Design review of a minibinder for a Lactobacillus UPF0236 family protein

A phenylalanine sits amid a long, largely hydrophobic helical surface on the target, a UPF0236 family transposase-like protein from Lactobacillus, or possibly one domain of it. Nothing was tested at the bench: all structures and effects on binding are model predictions.

Target: MESIIADIVKIIKPENNVIAREKTLMCYFFDLIRELMTAALEEVDAGLVEETKKQGYQIEKKNKRSVVTAFGEISYWRRRYVCPGKKAKYPLDKLMGYDKYKRYSVLAVKDVLQVSAVATYRNTALAVNTLSCFKISHGQVGKLIVQAGKQIKA

Starting binder, 92 residues: GLIPVIKRIIQLLREVLSLAKKKGDKDAAKSLQKQIDILEKLLREMEEREKNNGDDGDDDDSKKRIRLTMRTFMPGAPALGVAMGALMAMFN

Structure prediction before any mutation:
């Protein structure tokens, strides 16, 4: 079995700049965190099979989905379920709060909303794009703010 | 699966622990050992439940499986943070 540290050294060795080396190392660990997140999500999805079948649903297929998290974009496979007379559903996405129109995790949305409270949409996008491992346009900032307003009860 | 990923994280932590001991960094070594102990305990629980989980249709087993998965994911990210911090200190 090859040393994991040796693999890390191979990735950071070409970087002559201390700042670039630190960012490369950070991104390597963020890759591991995303792998852990993907594996955990798919394990939870497997754990939902029995309960969902008891509700009368059948597994149609697995579909791949992407979500942008604070650690970057993750992609995971989860099961689509069907039941006669009912709309198809993805129980994992509902459990995690990742419905079909939300590309961003709750934490990523929280960070965007916190910055947007003190900055323009363009400056919010600039701050997020500079300080995080995900990218957002100022138009997408605006959509997130409108969506958050719809979910907040007065 | 999740078990192979957790095993890889534990291997990384053990490699970084070895480096921390060689450098005499007692605080890093203590933190790394603590994270390894936590993850190894969770790994044993995961492996034990996977051996015993042959039946379908038991809602309590499904909920226990989901909770165990979430308990394992939550410690994994802090453990990786400790390893990353120790490596950054060693490479600078």
């Amino acid at each position: 079995m090859e040393s994991i540290i040796a693999d890390i050294v191979k990735i950071i060795k070409p970087e002559n700049n201390v700042i670039a080396r630190e960012k490369t190392l950070m991104c390597y660990f963020f890759d591991l965190i995303r792998e852990l997140m993907t594996a955990a999500l798919e394990e939870v999805d497997a754990g939902l099979v029995e309960e969902t079948k008891k509700q009368g649903y059948q597994i149609e297929k697995k579909n791949k989905r992407s979500v942008v998290t604070a650690f970057g974009e993750i992609s995971y496979w989860r099961r689509r379920y069907v039941c006669p007379g009912k709309k198809a559903k993805y129980p994992l996405d509902k459990l995690m709060g990742y419905d079909k129109y939300k590309r961003y995790s709750v934490l990523a949305v929280k960070d965007v909303l916190q910055v947007s409270a003190v900055a323009t949409y363009r400056n919010t996008a600039l701050a997020v794009n500079t300080l995080s491992c995900f990218k957002i346009s100022h138009g997408q900032v605006g959509k997130l703010i409108v969506q958050a307003g719809k979910q907040i009860k007065a | 699966g999740l078990i192979p990923v957790i095993k890889r994280i534990i291997q990384l932590l053990r490699e970084v622990l070895s480096l921390a001991k060689k450098k005499g960094d007692k605080d890093a070594a203590k933190s790394l050992q603590k994270q390894i102990d936590i993850l190894e305990k969770l790994l044993r629980e995961m492996e034990e439940r996977e051996k015993n989980n042959g039946d379908d249709g038991d809602d309590d087993d499904s909920k226990k499986r989901i909770r165990l998965t979430m308990r394992t994911f939550m410690p994994g990210a802090p453990a990786l943070g400790v390893a990353m911090g120790a490596l950054m200190a060693m490479f600078n």

The binder met this surface with its first and third helices, surrounding the phenylalanine, target F29, with L12, L80, A83, M84 and L87. Each variant carried substitutions in the binder and was compared with its parent, the best design up to that point.

R8F with M84W was predicted to impair binding severely, and no reliable complex emerged. In the first helix, R8 had formed a salt bridge with target E35, which phenylalanine cannot make. In the third, M84 had lain against target M26 and F29, where a rigid tryptophan may not fit. Either could account for the loss.

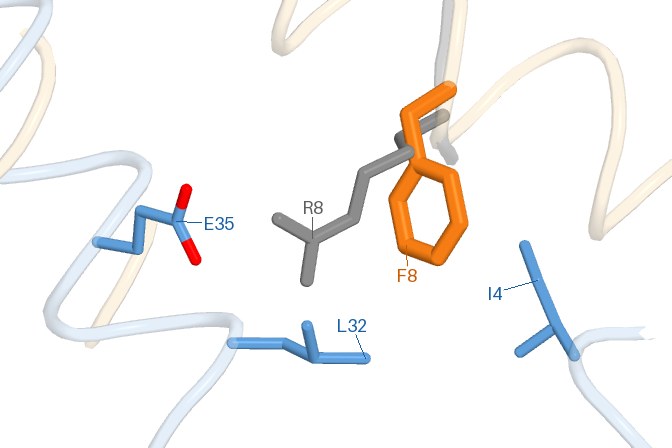
R8F near target I4, L32 and E35, overlaid on the parent's pose, with the old side chain gray, the new one orange and target residues blue. Throughout, dashed lines are the polar contacts of just the one model drawn; the discussion ignores those that don't recur across predictions.

L12Q with A83F gave a far poorer predicted binder, whose position on the target was uncertain. L12 had touched target I4 and F29, and A83 had also met F29. A polar amide on one side of that ring and a bulky aromatic on the other plausibly spoiled a close hydrophobic fit.

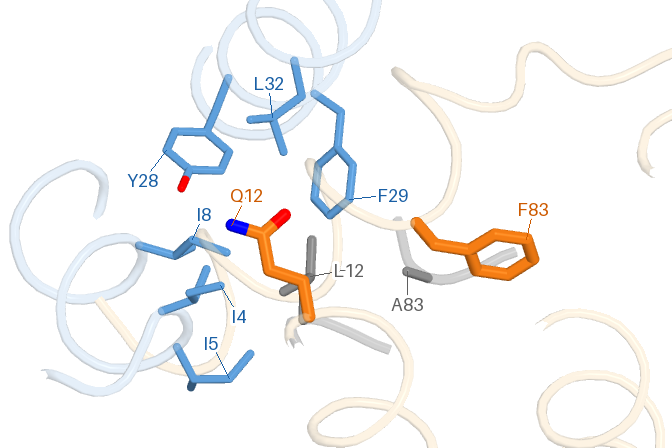
L12Q and A83F overlaid on the parent's pose, around target I4, I5, Y28, F29 and L32.

With D58S and S62G, computed binding went up. Loop residue D58 had made no stable contact, while the new serine grazed target E50. Position 62, in the third helix, kept a light touch on target G47 and lost one on E50. Removing a negative charge near a glutamate may have helped, as may the room left by glycine. Elsewhere, binder R65 and F91 gained contacts, while V5 and L87 lost some. This variant became the parent.

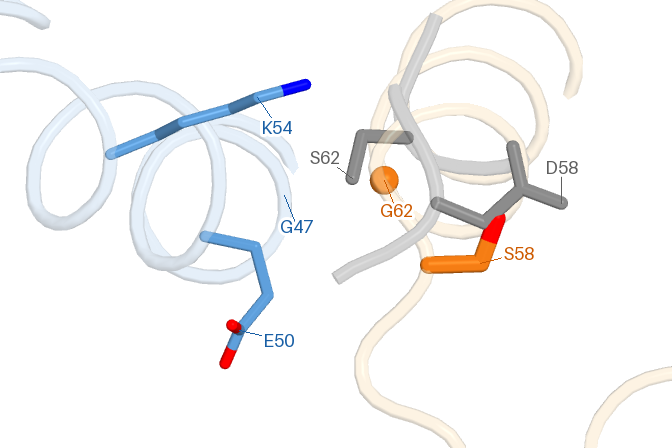
D58S and S62G beside target G47, E50 and K54.

L2G with V5P was predicted to be very harmful, leaving no dependable binding pose. At the start of the first helix, L2 had rested on target A39 and V5 on target L36. Glycine has no side chain to offer, and proline lacks a backbone hydrogen-bond donor, so the pair probably cost both contact and helix stability.

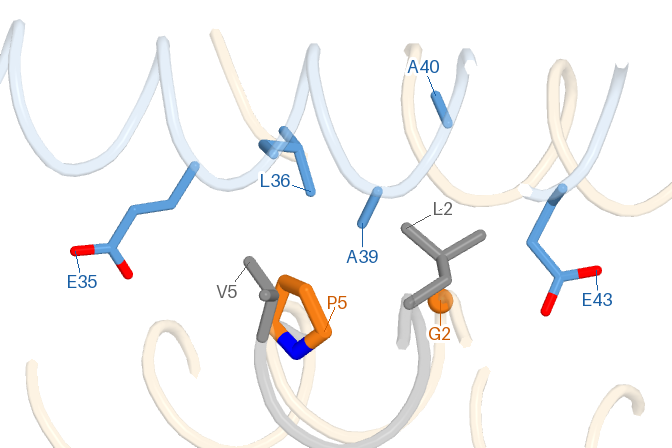
L2G and V5P opposite target E35, L36, A39, A40 and E43.

Computed binding fell sharply with A83W and M84I, and the binder could not be placed with confidence. Both original residues had contacted target F29, with M84 also reaching M26. As with the earlier phenylalanine, a large ring at 83 may have had no room, although the shorter, branched isoleucine at 84 could also have been responsible.

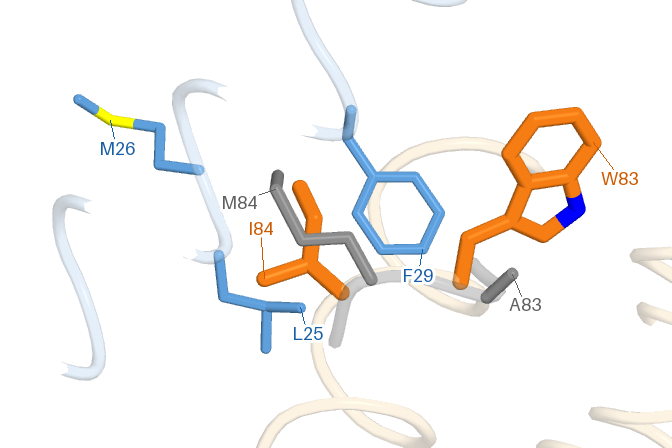
A83W and M84I overlaid on the parent's pose, near target L25, M26 and F29.

Q11R with D59E was predicted to be harmless but no improvement, so the parent stayed. In the first helix, R11 kept the glutamine's contact with target I4 and hydrogen bond to the E2 backbone, and added M1. In the third, E59 kept the salt bridge to target K54 but came near the like charge of E51. These peripheral positions seemed to accept longer side chains.

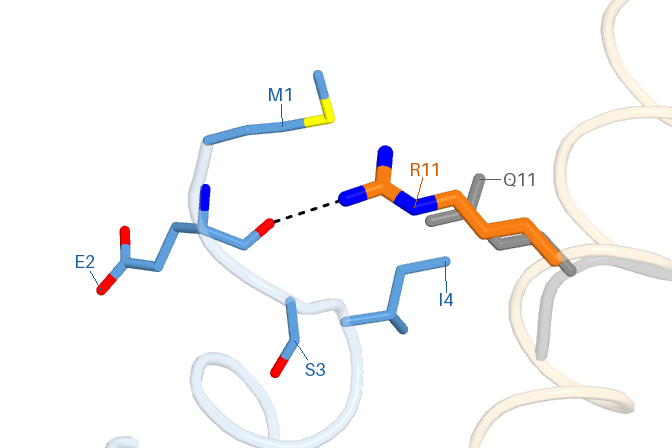
Q11R beside target M1, E2, S3 and I4.

D59T with F91Y left computed binding essentially unchanged and was not adopted. T59 gave up the salt bridge to target K54 while touching E50, E51 and K54, which suggests that the charge pair was dispensable. Near the end of the third helix, Y91 covered target V9 and I12 just as phenylalanine had.

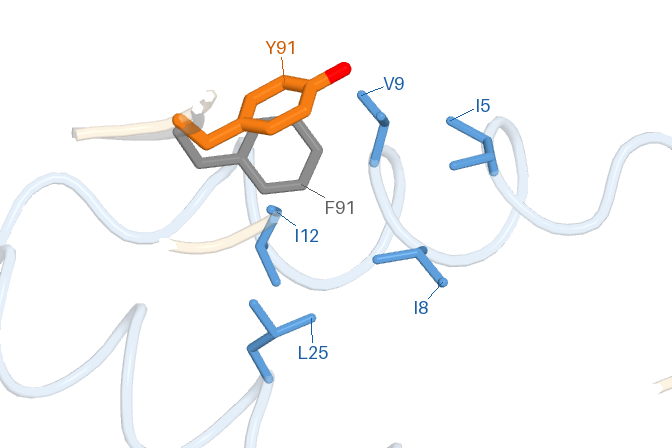
F91Y among target I5, I8, V9, I12 and L25.

L2H with L80M was predicted to weaken binding greatly. H2 still met target A39, added T38 and hydrogen-bonded to E42, while M80 kept the leucine's partners, target F29, L32 and I33. However, binder V5 lost target L36, L19 lost target I5, and D59 lost some contact with target K54. The new polar contact may have come at the expense of the wider fit, though methionine's share is unknown.

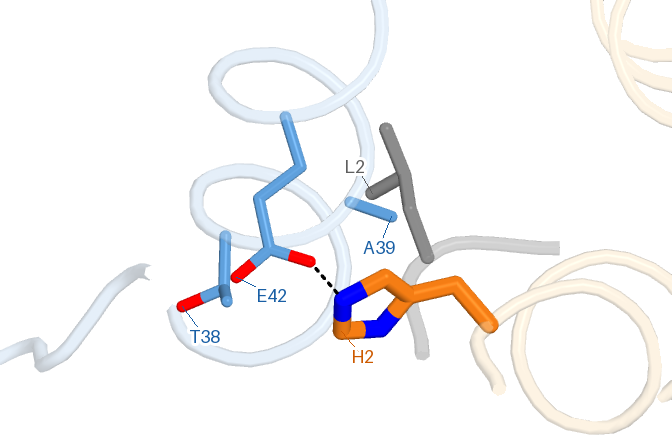
L2H near target T38, A39 and E42, with the parent overlaid on the new pose.

L19F with K63I made a poorer predicted binder. L19, in the first helix, had sat against target I5, which the larger phenylalanine only brushed. In the third helix, isoleucine lost the faint contacts of K63 with target G47 and E51, along with a positive charge that may have suited that acidic edge. Binder Q11 also lost its hydrogen bond to the target backbone.

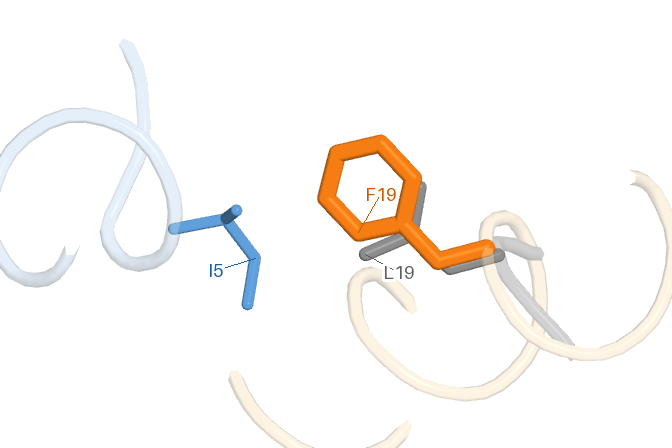
L19F next to target I5.

Computed binding went down with L2R and S58D. R2 formed salt bridges to target E35 and E42 and touched T38 and A39, but the pose shifted. As with histidine here, binder V5 left target L36 and L19 left target I5, so the salt bridges may have drawn the helix out of place. Restoring D58 also undid part of the earlier successful pair and removed the light contact with target E50.

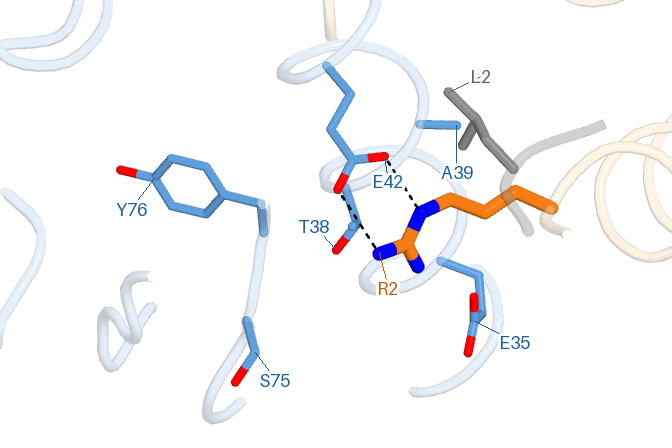
L2R near target E35, T38, A39 and E42, with the parent overlaid on the new pose.

L2R with R8D was predicted to be highly damaging, and no credible complex was obtained. Besides replacing the leucine on target A39, it turned the salt bridge between binder R8 and target E35 into a likely repulsion. The drop exceeded that of the previous L2R variant, which points toward R8D without isolating it.

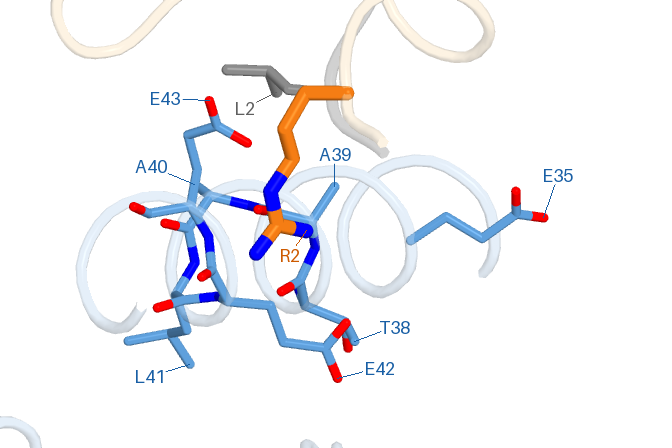
L2R overlaid on the parent's pose, near target E35, T38, A39, E42 and E43.

L2I with I66L produced a much poorer predicted binder. I2 kept target A39 and added L36, A40 and E43. In the third helix, however, I66 had nestled against target V44, G47 and L48, and leucine met target L95 instead. Nearby, binder D59 and R65 also lost contacts. Side-chain shape at 66 may therefore matter, although a cost from I2 cannot be excluded.

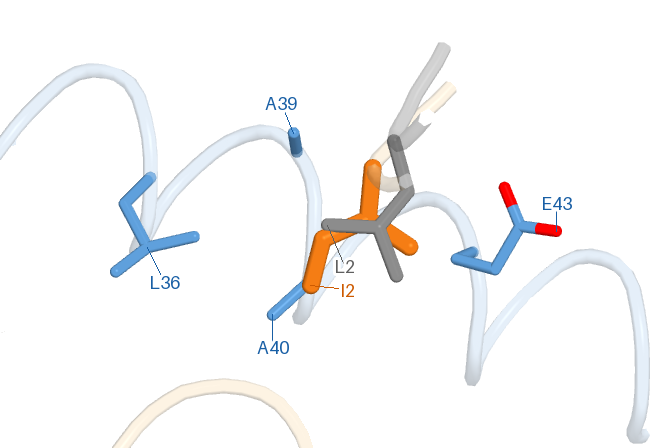
L2I against target L36, A39, A40 and E43.

A77I with G81M was predicted to improve binding. In the middle of the third helix, A77 had only skimmed target L36, and G81 had no lasting contact. I77 now lay against target I33, M81 lightly reached F30 and I33, and binder L87 gained target I5 and L25. Filling spare room beside a hydrophobic patch probably outweighed the contacts lost by binder Q11 and F91, and replacing glycine may have steadied the helix. The pair was carried forward as the new parent.

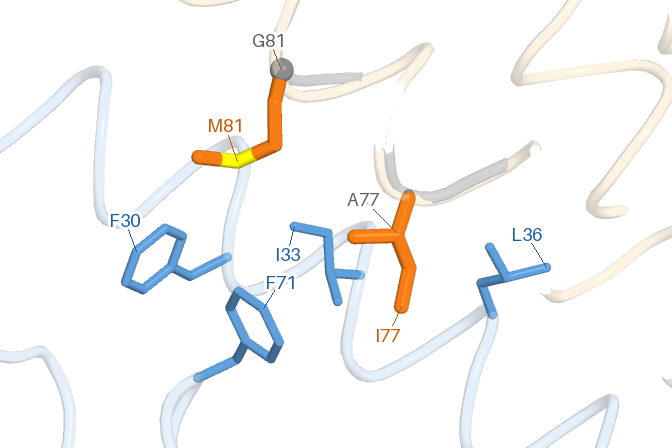
A77I and G81M near target F30, I33, L36 and F71.

L80F with L87R sent computed binding steeply down, with no trustworthy placement of the binder. L80 had fitted among target F29, L32 and I33, and L87 among target I5, L25 and F29. Phenylalanine may have crowded the first site, while arginine would have brought a charge into the nonpolar second.

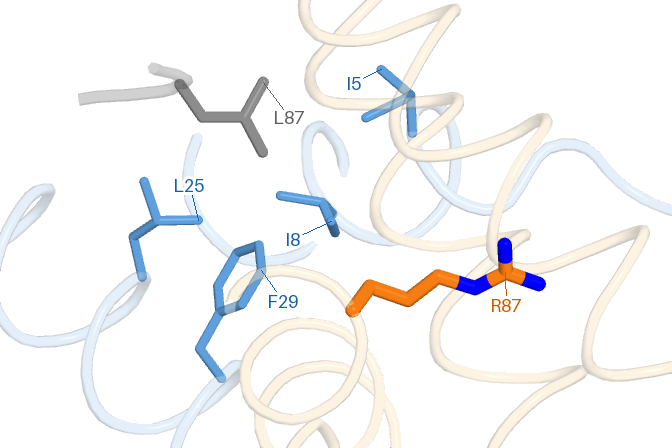
L87R overlaid on the parent's pose, among target I5, I8, L25 and F29.

I77V with N92Q was predicted to be neutral, and the parent was retained. Valine preserved the contact with target I33, suggesting that a smaller branched side chain sufficed. At the binder's C-terminus, N92 had only grazed target V18 and E22, and glutamine kept just the slight contact with E22.

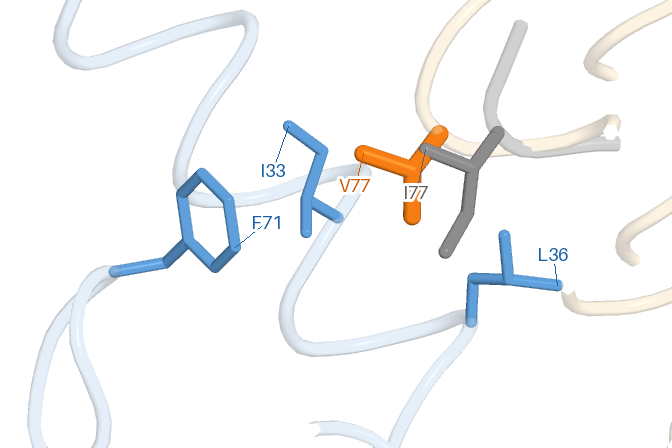
I77V near target I33, L36 and F71.

The best design overall carried D58S, S62G, A77I and G81M. It was a better predicted binder than the start, with a confidently modelled interface.

Best design: GLIPVIKRIIQLLREVLSLAKKKGDKDAAKSLQKQIDILEKLLREMEEREKNNGDDGSDDDGKKRIRLTMRTFMPGIPALMVAMGALMAMFN

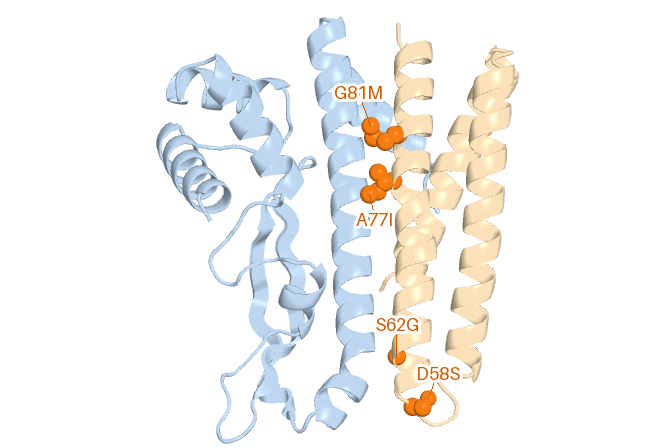
The whole final complex, with the target pale blue, the binder pale orange and side chains that differ from the start shown as orange spheres.

Because substitutions came in pairs, lessons about single positions remain inferences. The predictions favor a close hydrophobic fit around target F29, with binder leucines at 12, 80 and 87, a small alanine at 83 and a flexible methionine at 84. They also favor isoleucine or valine at 77, together with M81, beside target I33. Binder I66 on target V44 and L48 seems worth keeping, as do L2, V5 and L19 along the first helix and R8 opposite target E35. Binder I9, E15, R65, T69, F73 and M88 also carried the modelled interface but were never varied.

At the edges, the predictions favor small, uncharged residues at binder 58 and 62. They tolerate glutamine or arginine at 11, acidic residues or threonine at 59, phenylalanine or tyrosine at 91, and either amide at 92. They argue against large rings, polar groups or charges in the cluster around target F29, against helix breakers at the start of the first helix, and against gaining salt bridges at position 2 at the cost of the hydrophobic fit.